Interviewer: How does this nanobody sit on its target, the bacterial nucleoid-associated protein ENG98_00185?

The target sequence: MPKDMRQLMQQAQQMQTELQQAQAELADKTYEGTAGGGVVKATVKGSGQLVAVSFDPSVLDPEDPEMAGDLVVAAVNQAMATAADEASSAMGGLAGGMDLGGLLG

The starting nanobody: QLQLVESGGGLVQPGGSLRLSCEASGFTVSSDNMSWYRQAPGKQRELVAFILPDGRFNYADSVKGRFTISRDNAKNTVYLQMNSLRPEDTAIYYCAKDPDGRRRVGLYWGKGTPVTVSS

The predicted pose of the binder on its target:
């Protein structure tokens, strides 16, 4: 292959490697969500794994056990929404920062 | 934009009562998790009470039986009725709402209203 074509192929491989590394880093980042005015907090990874839930004791009411469960759902959903938004922004910024003109042109 | 404006704080003698108000704008209090927190000098901010959209609520153990959280949806306002006040209730009281933004992970806070319980 011509030397210029080999350099373009190497740049494409480097960009693919950087994208894969960015995706792996995003999957391992953690995000918090809260519900009930802060009485439930949930932590998820960008991969979708739920890793922690914490409670203020006031939400743990034996007379209304469903309240804690409802708020866990809300906190987890908020954390997942934050993770999705951060992933979208990060991938958009990475794609926008890449020099695609060298590959196409 | 979104605002939380607390009022009703002041100086009161032990055993007295105060009613705090939190008037909201930019969102509907009946559609959100609302809460009251307080922070005494040198201490961490602590939860006092919360109320959920469906009307469920609870309190920190230290205020149960003395404080009541409520809301008036027509006025878009959350209240904290504080009875049988004690010197240890002295703090700045904050109204709070859960975050609803992708770019905000903490609670939304008002500026606070000071409460002093002193003889």
């Amino acid at each position: 292959m011509p030397k210029d074509m080999r350099q373009l192929m190497q740049q494409a491989q480097q960009m693919q490697t950087e994208l894969q590394q960015a995706q792996a880093e995003l999957a391992d980042k953690t995000y918090e969500g809260t519900a009930g005015g802060g009485v439930v907090k949930a932590t998820v990874k960008g991969s979708g794994q739920l890793v922690a839930v914490s409670f203020d004791p006031s939400v743990l009411d034996p007379e209304d056990p469903e309240m804690a469960g409802d708020l866990v759902v809300a906190a987890v959903n908020q954390a997942m929404a934050t993770a999705a938004d951060e992933a979208s922004s990060a991938m958009g910024g990475l794609a926008g920062g890449m020099d695609l003109g060298g590959l196409l042109g | 934009q979104l605002q939380l404006v607390e009022s009703g704080g002041g100086l009161v003698q032990p055993g007295g009562s105060l009613r705090l108000s939190c008037e909201a704008s930019g969102f509907t209090v009946s559609s959100d998790n609302m809460s009251w927190y307080r922070q005494a000098p040198g201490k961490q901010r602590e939860l006092v009470a919360f109320i959920l959209p469906d009307g469920r609520f609870n309190y920190a153990d230290s205020v149960k039986g003395r404080f009541t959280i409520s809301r008036d949806n027509a006025k878009n306002t959350v209240y904290l009725q504080m009875n049988s006040l004690r010197p240890e209730d002295t703090a700045i009281y904050y109204c709070a709402k859960d975050p609803d933004g992708r770019r905000r992970v903490g609670l939304y806070w008002g500026k606070g209203t000071p409460v002093t319980v002193s003889s």

Designer: It surrounds a target loop made of Gly36, Gly37 and Gly38, using its own Asn33, Ser35, Tyr37, Asp98 and Leu107. Alongside, nanobody Leu47, Phe50 and Leu52 cover a hydrophobic patch formed by target Val39, Val59, Met67 and Leu71. Numbering is sequential along each chain, with no antibody scheme.

All the structures here are modeled, so every effect on binding is a prediction rather than a measurement. Mutations are always in the nanobody, and each variant is compared with the best design so far, the reference.

Interviewer: What does N58L+D98L do?

Designer: Asn58 in CDR2 hydrogen-bonds to the backbone of target Ser58, and Asp98 in CDR3 to that of the glycine loop. Predicted affinity falls sharply, and the model finds no reliable placement. Leucine side chains cannot make these bonds, a plausible cause, though the two mutations cannot be judged separately.

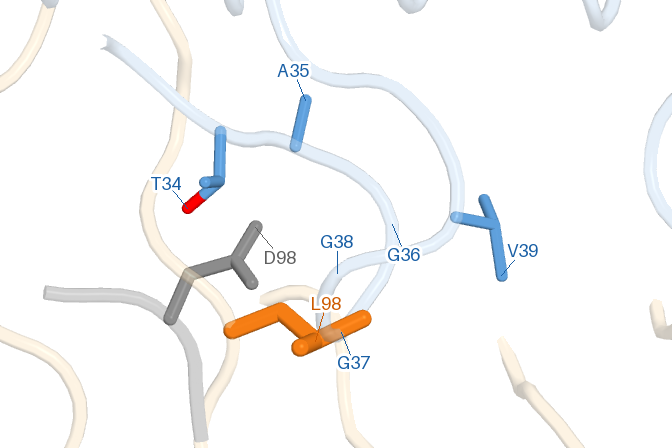
D98L is overlaid on the reference pose by target Thr34 to Val39, with the old side chain gray, the new one orange and target residues blue. Here and below, any dashes link polar atoms that lie close in one sampled model; the text follows the consensus of the predictions, so the two can differ.

Interviewer: And P99T+D100G?

Designer: In CDR3, the Pro99 backbone hydrogen-bonds to target Gln78, while Asp100 has no lasting contact. This variant ranks lower, and its pose is uncertain. Removing a proline while adding a glycine may leave the loop too flexible.

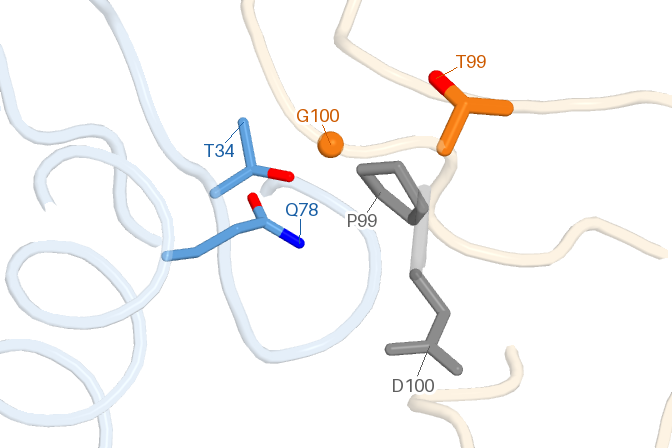
P99T and D100G are shown with target Thr34 and Gln78.

Interviewer: What about P53V+P99I?

Designer: Pro53 in CDR2 makes no consistent contact, and Pro99 has that bond to target Gln78. The pair comes out ahead in the prediction and becomes the reference. Val53 stays off the interface, Ile99 keeps the backbone bond, and neighboring Asp98 now rests against target Thr34. CDR3 may settle more closely, but either mutation could be responsible.

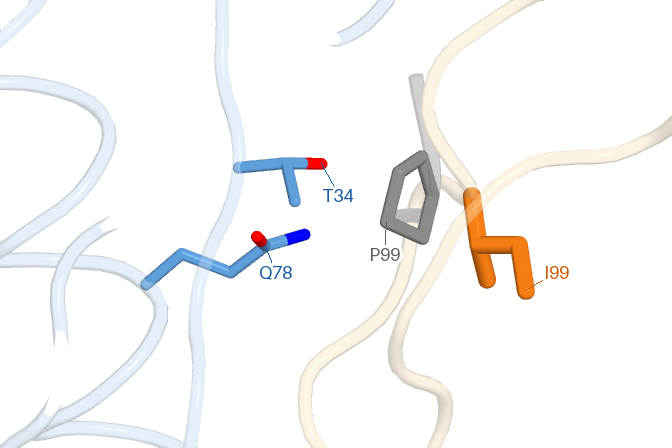
P99I appears beside target Thr34 and Gln78.

Interviewer: How does N33D+D100G fare?

Designer: Asn33 in CDR1 lies against target Gly36, and Asp100 still lacks a partner. Predicted affinity rises sharply, so both mutations are carried forward. Asp33 adds a hydrogen bond to the Gly36 backbone, Gly100 grazes target Gln78, and the backbone of nanobody Gly106 bonds to target Thr34. A carboxylate suits a glycine loop's exposed amides, though removing Asp100 may contribute too.

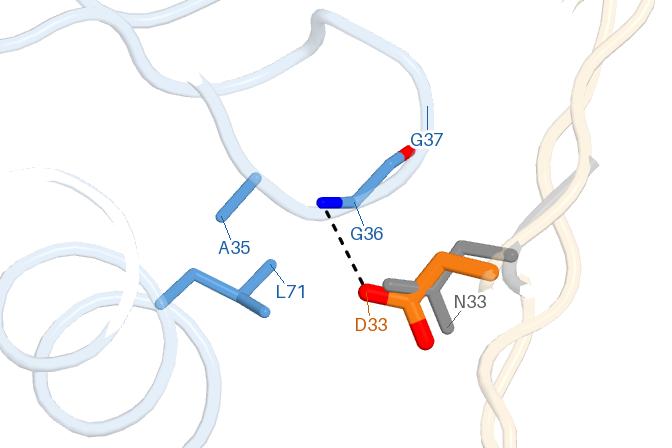
N33D is drawn with target Ala35, Gly36, Gly37 and Leu71.

Interviewer: What happens with G100Y+V105A+G106D?

Designer: Besides those contacts of Gly100 and Gly106, Val105 leans on target Glu32. The variant is more likely to bind, by the model, and is the new reference. Tyr100 lies against target Gln78, while Ala105 bonds through its backbone to target Glu32 and touches Lys41. Asp106 only brushes target Thr34, but nanobody Arg103 gains contacts with target Lys29, Thr30 and Tyr31. Together, the changes seem to fit CDR3 along that strand.

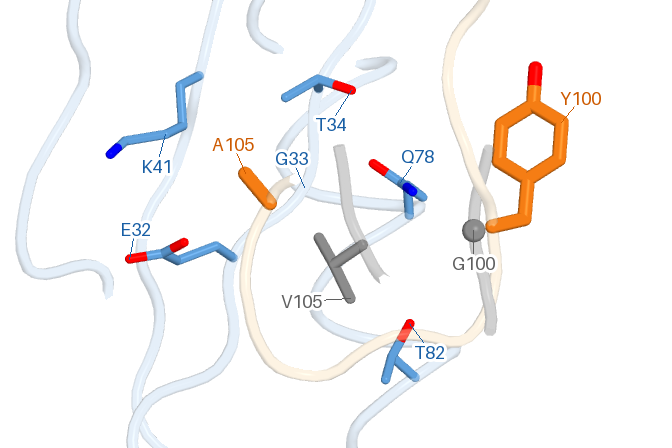
V105A and G100Y are shown with target Glu32, Gly33, Thr34, Lys41, Gln78 and Thr82.

Interviewer: And L52G+L107P?

Designer: Leu52 covers target Met67 and Leu71, and Leu107 covers target Gly37 and Gly38. The result ranks far lower, with no dependable pose. Glycine removes hydrophobic surface and proline restricts the backbone, so either could unseat the nanobody.

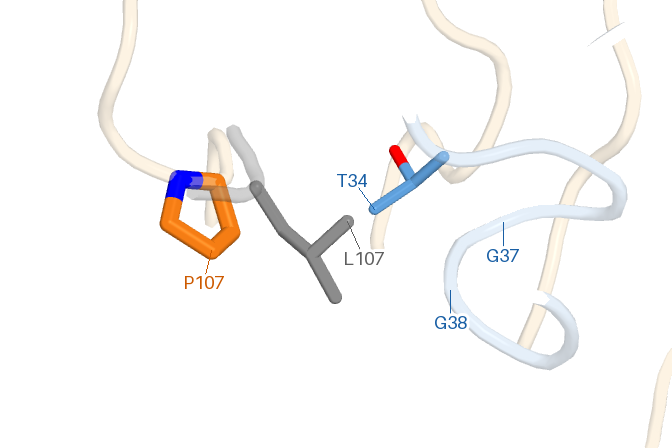
L107P is overlaid on the reference pose near target Thr34, Gly37 and Gly38.

Interviewer: What does N58H+A105G change?

Designer: Asn58 bonds to target Ser58, and Ala105 meets target Glu32 and Lys41. Predicted affinity falls. His58 trades the hydrogen bond for contact with target Asp61 and Met67, and Gly105 retains only its backbone bond. Nanobody Arg56 also loses a salt bridge to target Asp64, so the cost may be spread over both loops.

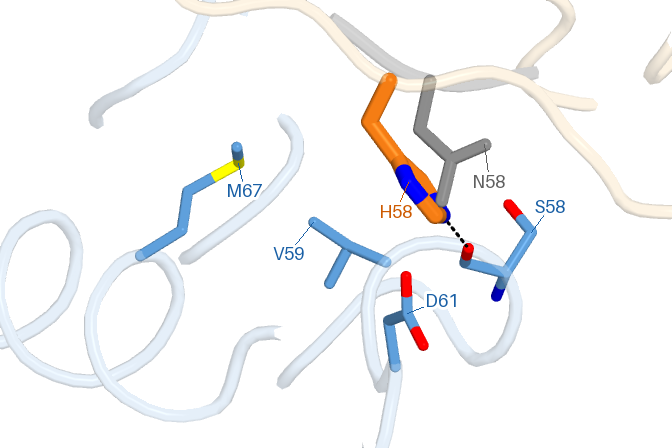
N58H appears with target Ser58, Val59, Asp61 and Met67.

Interviewer: How about R56Y+R103M?

Designer: Arg56 forms salt bridges with target Asp64 and Asp70, while Arg103 runs along target Lys29 to Glu32. This pair comes out behind in the prediction. Tyr56 hydrogen-bonds to target Asp61, and Met103 keeps target Tyr31 and Glu32 but loses Lys29 and Thr30. Neutral side chains probably serve this acidic target less well.

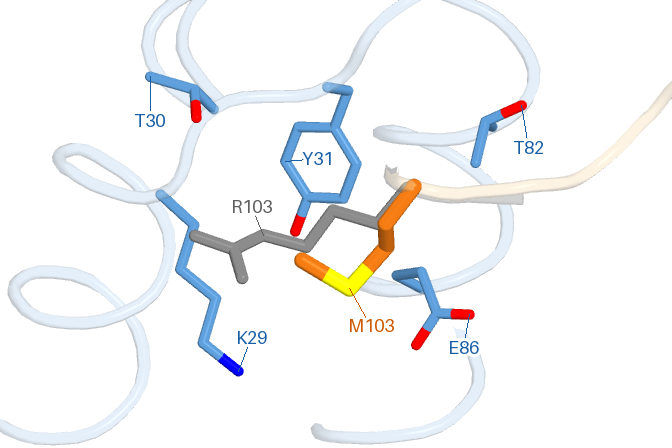
R103M is drawn with target Lys29, Thr30, Tyr31, Thr82 and Glu86.

Interviewer: And N58T+D98L+R103T?

Designer: The original residues hold the target's Ser58, glycine loop and Thr30 strand, respectively. The variant is far less likely to bind, by the model, and has no trustworthy placement. Leucine at 98 is again a suspect, since it cannot satisfy the loop's polar backbone, but it is not isolated.

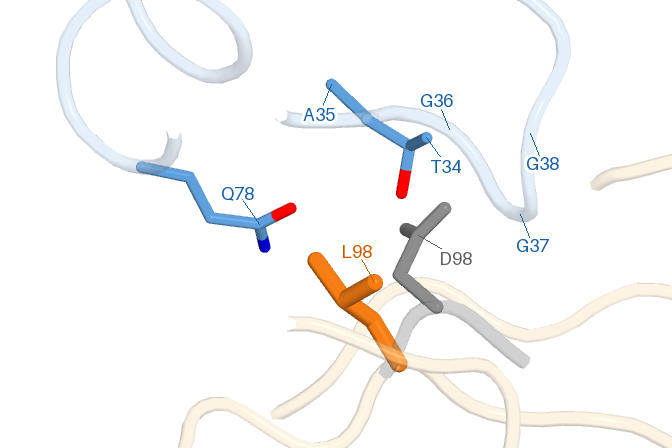
D98L is shown with target Thr34 to Gly38 and Gln78.

Interviewer: What comes of R104H+A105L+L107A?

Designer: Arg104 bonds to target Thr30 and pairs with Glu32, Ala105 also meets Glu32, and Leu107 covers the glycine loop. Predicted affinity falls steeply. His104 touches Thr30 without either polar link, while Leu105 and Ala107 only skim their partners. This whole stretch of CDR3 appears to loosen.

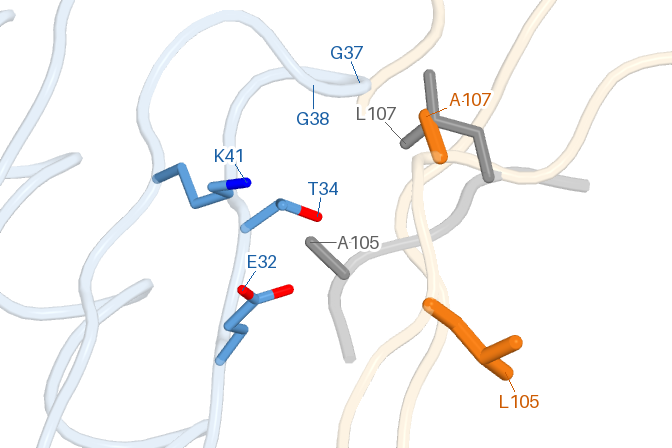
A105L and L107A appear with target Glu32, Thr34, Gly37, Gly38 and Lys41.

Interviewer: What about N58S+G101Y+L107Y?

Designer: Asn58 bonds to target Ser58, Gly101 grazes target Gln78 and Thr82, and Leu107 sits on the glycine loop. The combination ranks lower. The new serine keeps the bond, Tyr101 makes only glancing contact, and Tyr107 shifts toward target Thr34. Nanobody Arg56 and Ile99 lose their links to target Asp64 and Gln78, respectively, which may explain the decline.

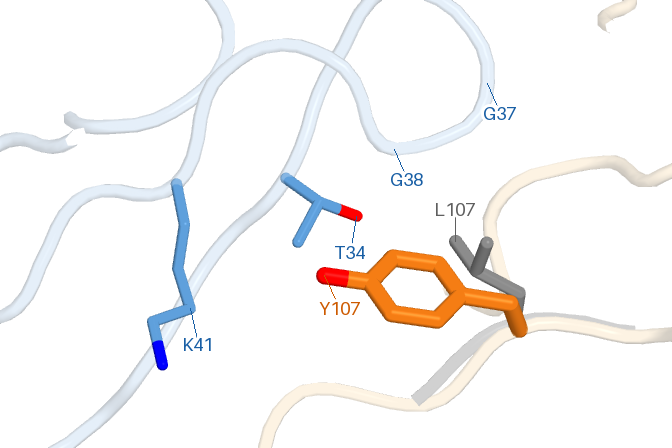
L107Y is drawn with target Thr34, Gly37, Gly38 and Lys41.

Interviewer: And D33W+R103T?

Designer: Asp33 bonds to target Gly36, and Arg103 follows the target strand. This one comes out far behind in the prediction, with no settled pose. Tryptophan may crowd the glycine loop, while threonine lacks arginine's reach.

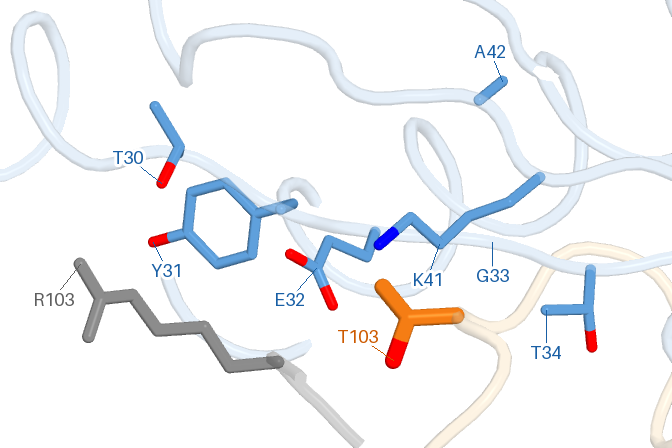
R103T is overlaid on the reference pose with target Thr30 to Thr34, Lys41 and Ala42.

Interviewer: How does N58V+R104H compare?

Designer: Asn58 bonds to target Ser58, and Arg104 to target Thr30 and Glu32. By the model, the variant is less likely to bind. Val58 touches target Ser58 and Met67 without a hydrogen bond, His104 hardly reaches Glu32, and nanobody Arg56 loses target Asp64. The added packing apparently cannot replace those polar links.

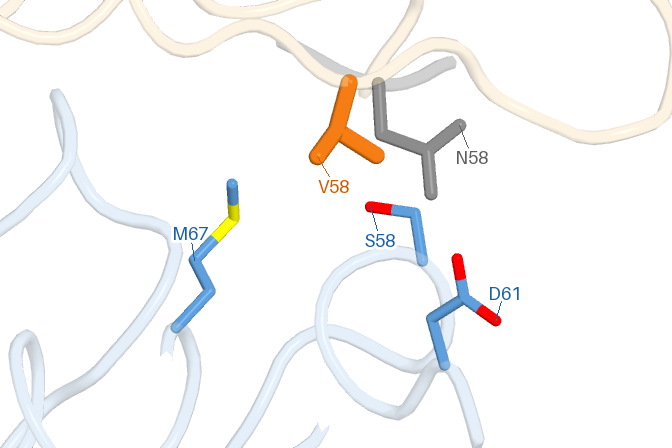
N58V is shown with target Ser58, Asp61 and Met67.

Interviewer: What does R56W+G101L do?

Designer: Arg56 lies over target Met67 and pairs with Asp64 and Asp70, while Gly101 skims the helix bearing target Gln78. Predicted affinity falls a long way, and the pose is unresolved. Lost charge pairing and added bulk are plausible causes, with no contacts to confirm either.

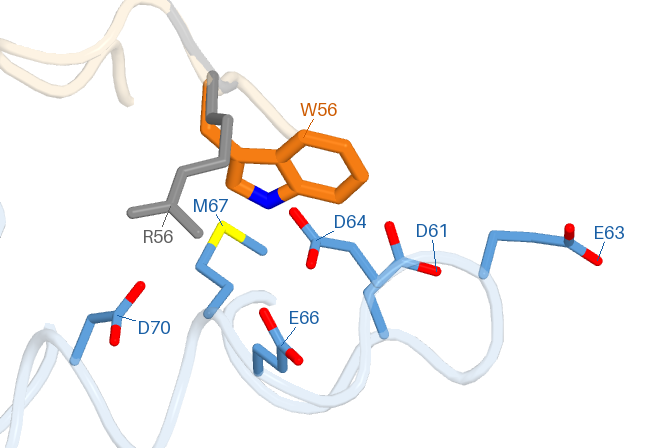
R56W is overlaid on the reference pose near target Asp61, Glu63, Asp64, Glu66, Met67 and Asp70.

Interviewer: And N58H+I99T?

Designer: Asn58 bonds to target Ser58, and the Ile99 backbone to target Gln78. The variant ranks lower. His58 keeps its bond this time, but Thr99 loses Gln78, and nanobody Phe50 and Arg56 lose target Ser58 and Asp64, respectively. Asparagine may therefore matter for the fit of its neighbors as well as for its own bond.

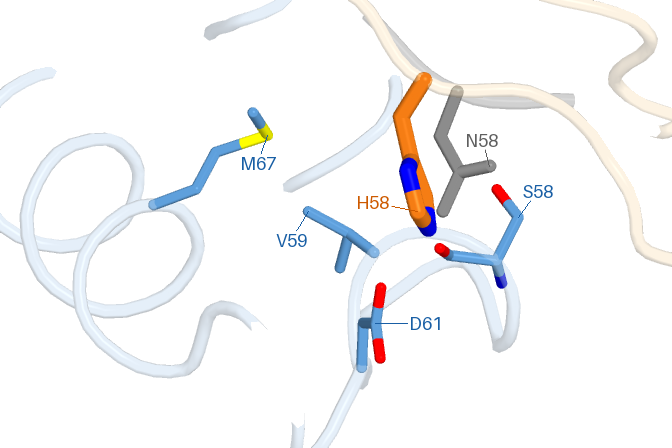
N58H is drawn beside target Ser58, Val59, Asp61 and Met67.

Interviewer: What about S35Y+R104P?

Designer: Nanobody Ser35 bonds to the backbone of target Gly37, and Arg104 holds target Thr30 and Glu32. Binding is far less likely, by the model, and no clear placement emerges. Tyrosine may be too large for the serine's space, and proline cannot form the salt bridge.

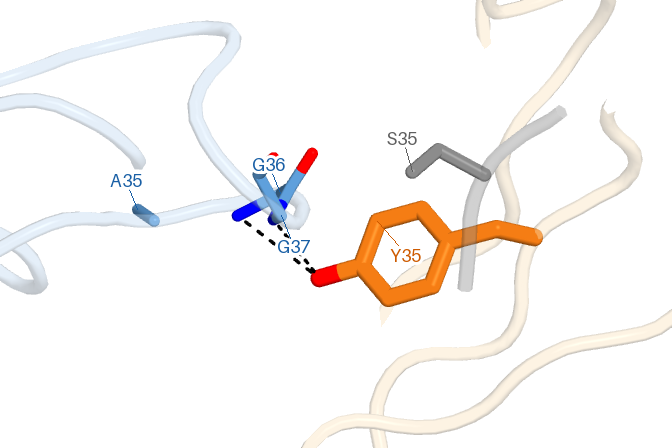
S35Y appears with target Ala35, Gly36 and Gly37.

Interviewer: How does G101Y+R104P fare?

Designer: Gly101 lightly touches target Gln78 and Thr82, and Arg104 has the links just described. Predicted affinity is about unchanged, and the reference stays. Tyr101 rests on target Ala81 and Asp85 and bonds through its backbone to Thr82, perhaps offsetting the faint contact of Pro104 with target Glu32 and other CDR3 losses. Proline's tolerance here points toward S35Y as the previous variant's main problem.

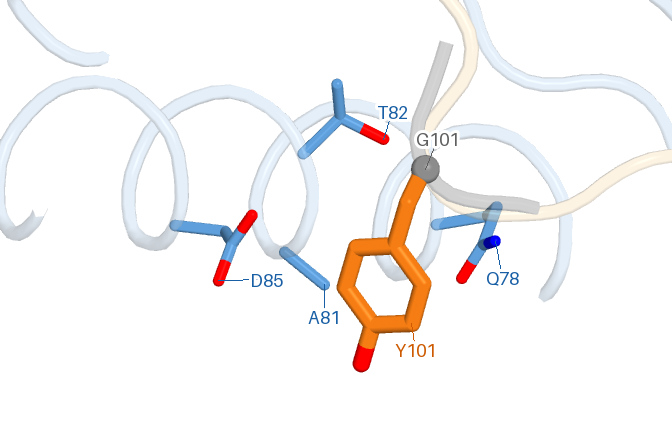
G101Y is shown with target Gln78, Ala81, Thr82 and Asp85.

Interviewer: And D98Y+G101N+R102S?

Designer: Asp98 hydrogen-bonds along target Thr34 to Gly38, whereas Gly101 and Arg102 make only marginal contacts. The variant ranks far lower. Tyr98 lies against the loop without those bonds, and Asn101 and Ser102 offer little contact. Losing the aspartate is the likeliest cause.

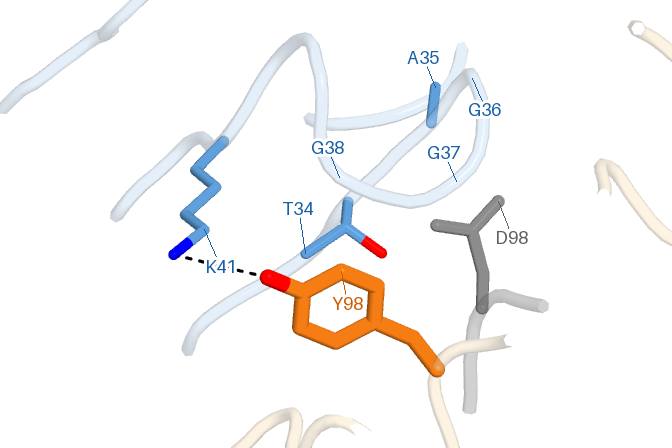
D98Y is drawn with target Thr34 to Gly38 and Lys41.

Interviewer: What happens with S35Y+R103G?

Designer: Ser35 bonds to target Gly37, and Arg103 spans target Lys29 to Glu32. The pair comes out far behind in the prediction, without a reliable pose. Crowding by tyrosine would again fit, though losing the arginine side chain may add to it.

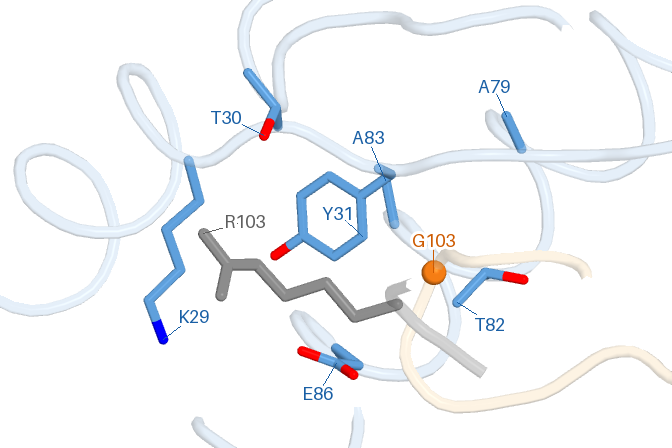
R103G is overlaid on the reference pose with target Lys29, Thr30, Tyr31, Ala79, Thr82, Ala83 and Glu86.

Interviewer: Which design ranks highest overall?

Designer: The one carrying N33D+P53V+P99I+D100Y+V105A+G106D. It ranks far higher than the start, and its interface is predicted with confidence.

Its sequence: QLQLVESGGGLVQPGGSLRLSCEASGFTVSSDDMSWYRQAPGKQRELVAFILVDGRFNYADSVKGRFTISRDNAKNTVYLQMNSLRPEDTAIYYCAKDIYGRRRADLYWGKGTPVTVSS

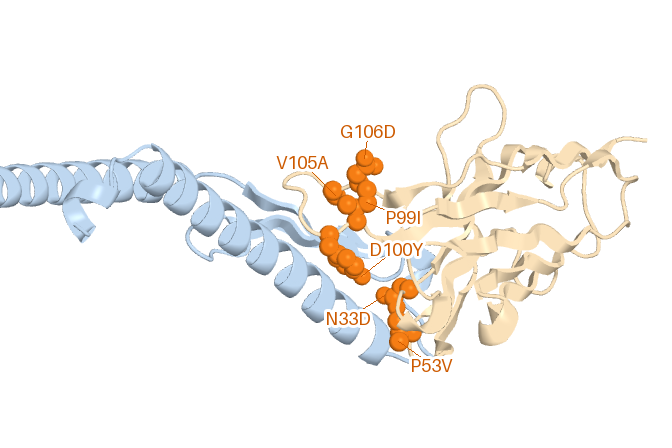
The final complex shows the target in pale blue and the nanobody in pale orange, with side chains that differ from the start as orange spheres.

Interviewer: What does this target want from a binder?

Designer: The predictions favor short polar side chains that bond to the backbone of its glycine loop: nanobody Asp33, Ser35 and Asp98, flanked by Tyr37 and Leu107. They favor hydrophobic cover from nanobody Leu47, Phe50 and Leu52, edged by Asn58 and by a positive Arg56 facing the target's aspartates. In CDR3, they favor long Arg103 and small Ala105 along the target strand, with Ile99 and Tyr100 at target Gln78. Nanobody Arg104 pairs with target Glu32 but seems replaceable when other contacts compensate.

Because the mutations come in groups, each assignment is an inference. The pattern argues against bulky or hydrophobic replacements at nanobody positions 33, 35 and 98, against replacing Arg56, Asn58 or Arg103, and against shrinking Leu52 or Leu107.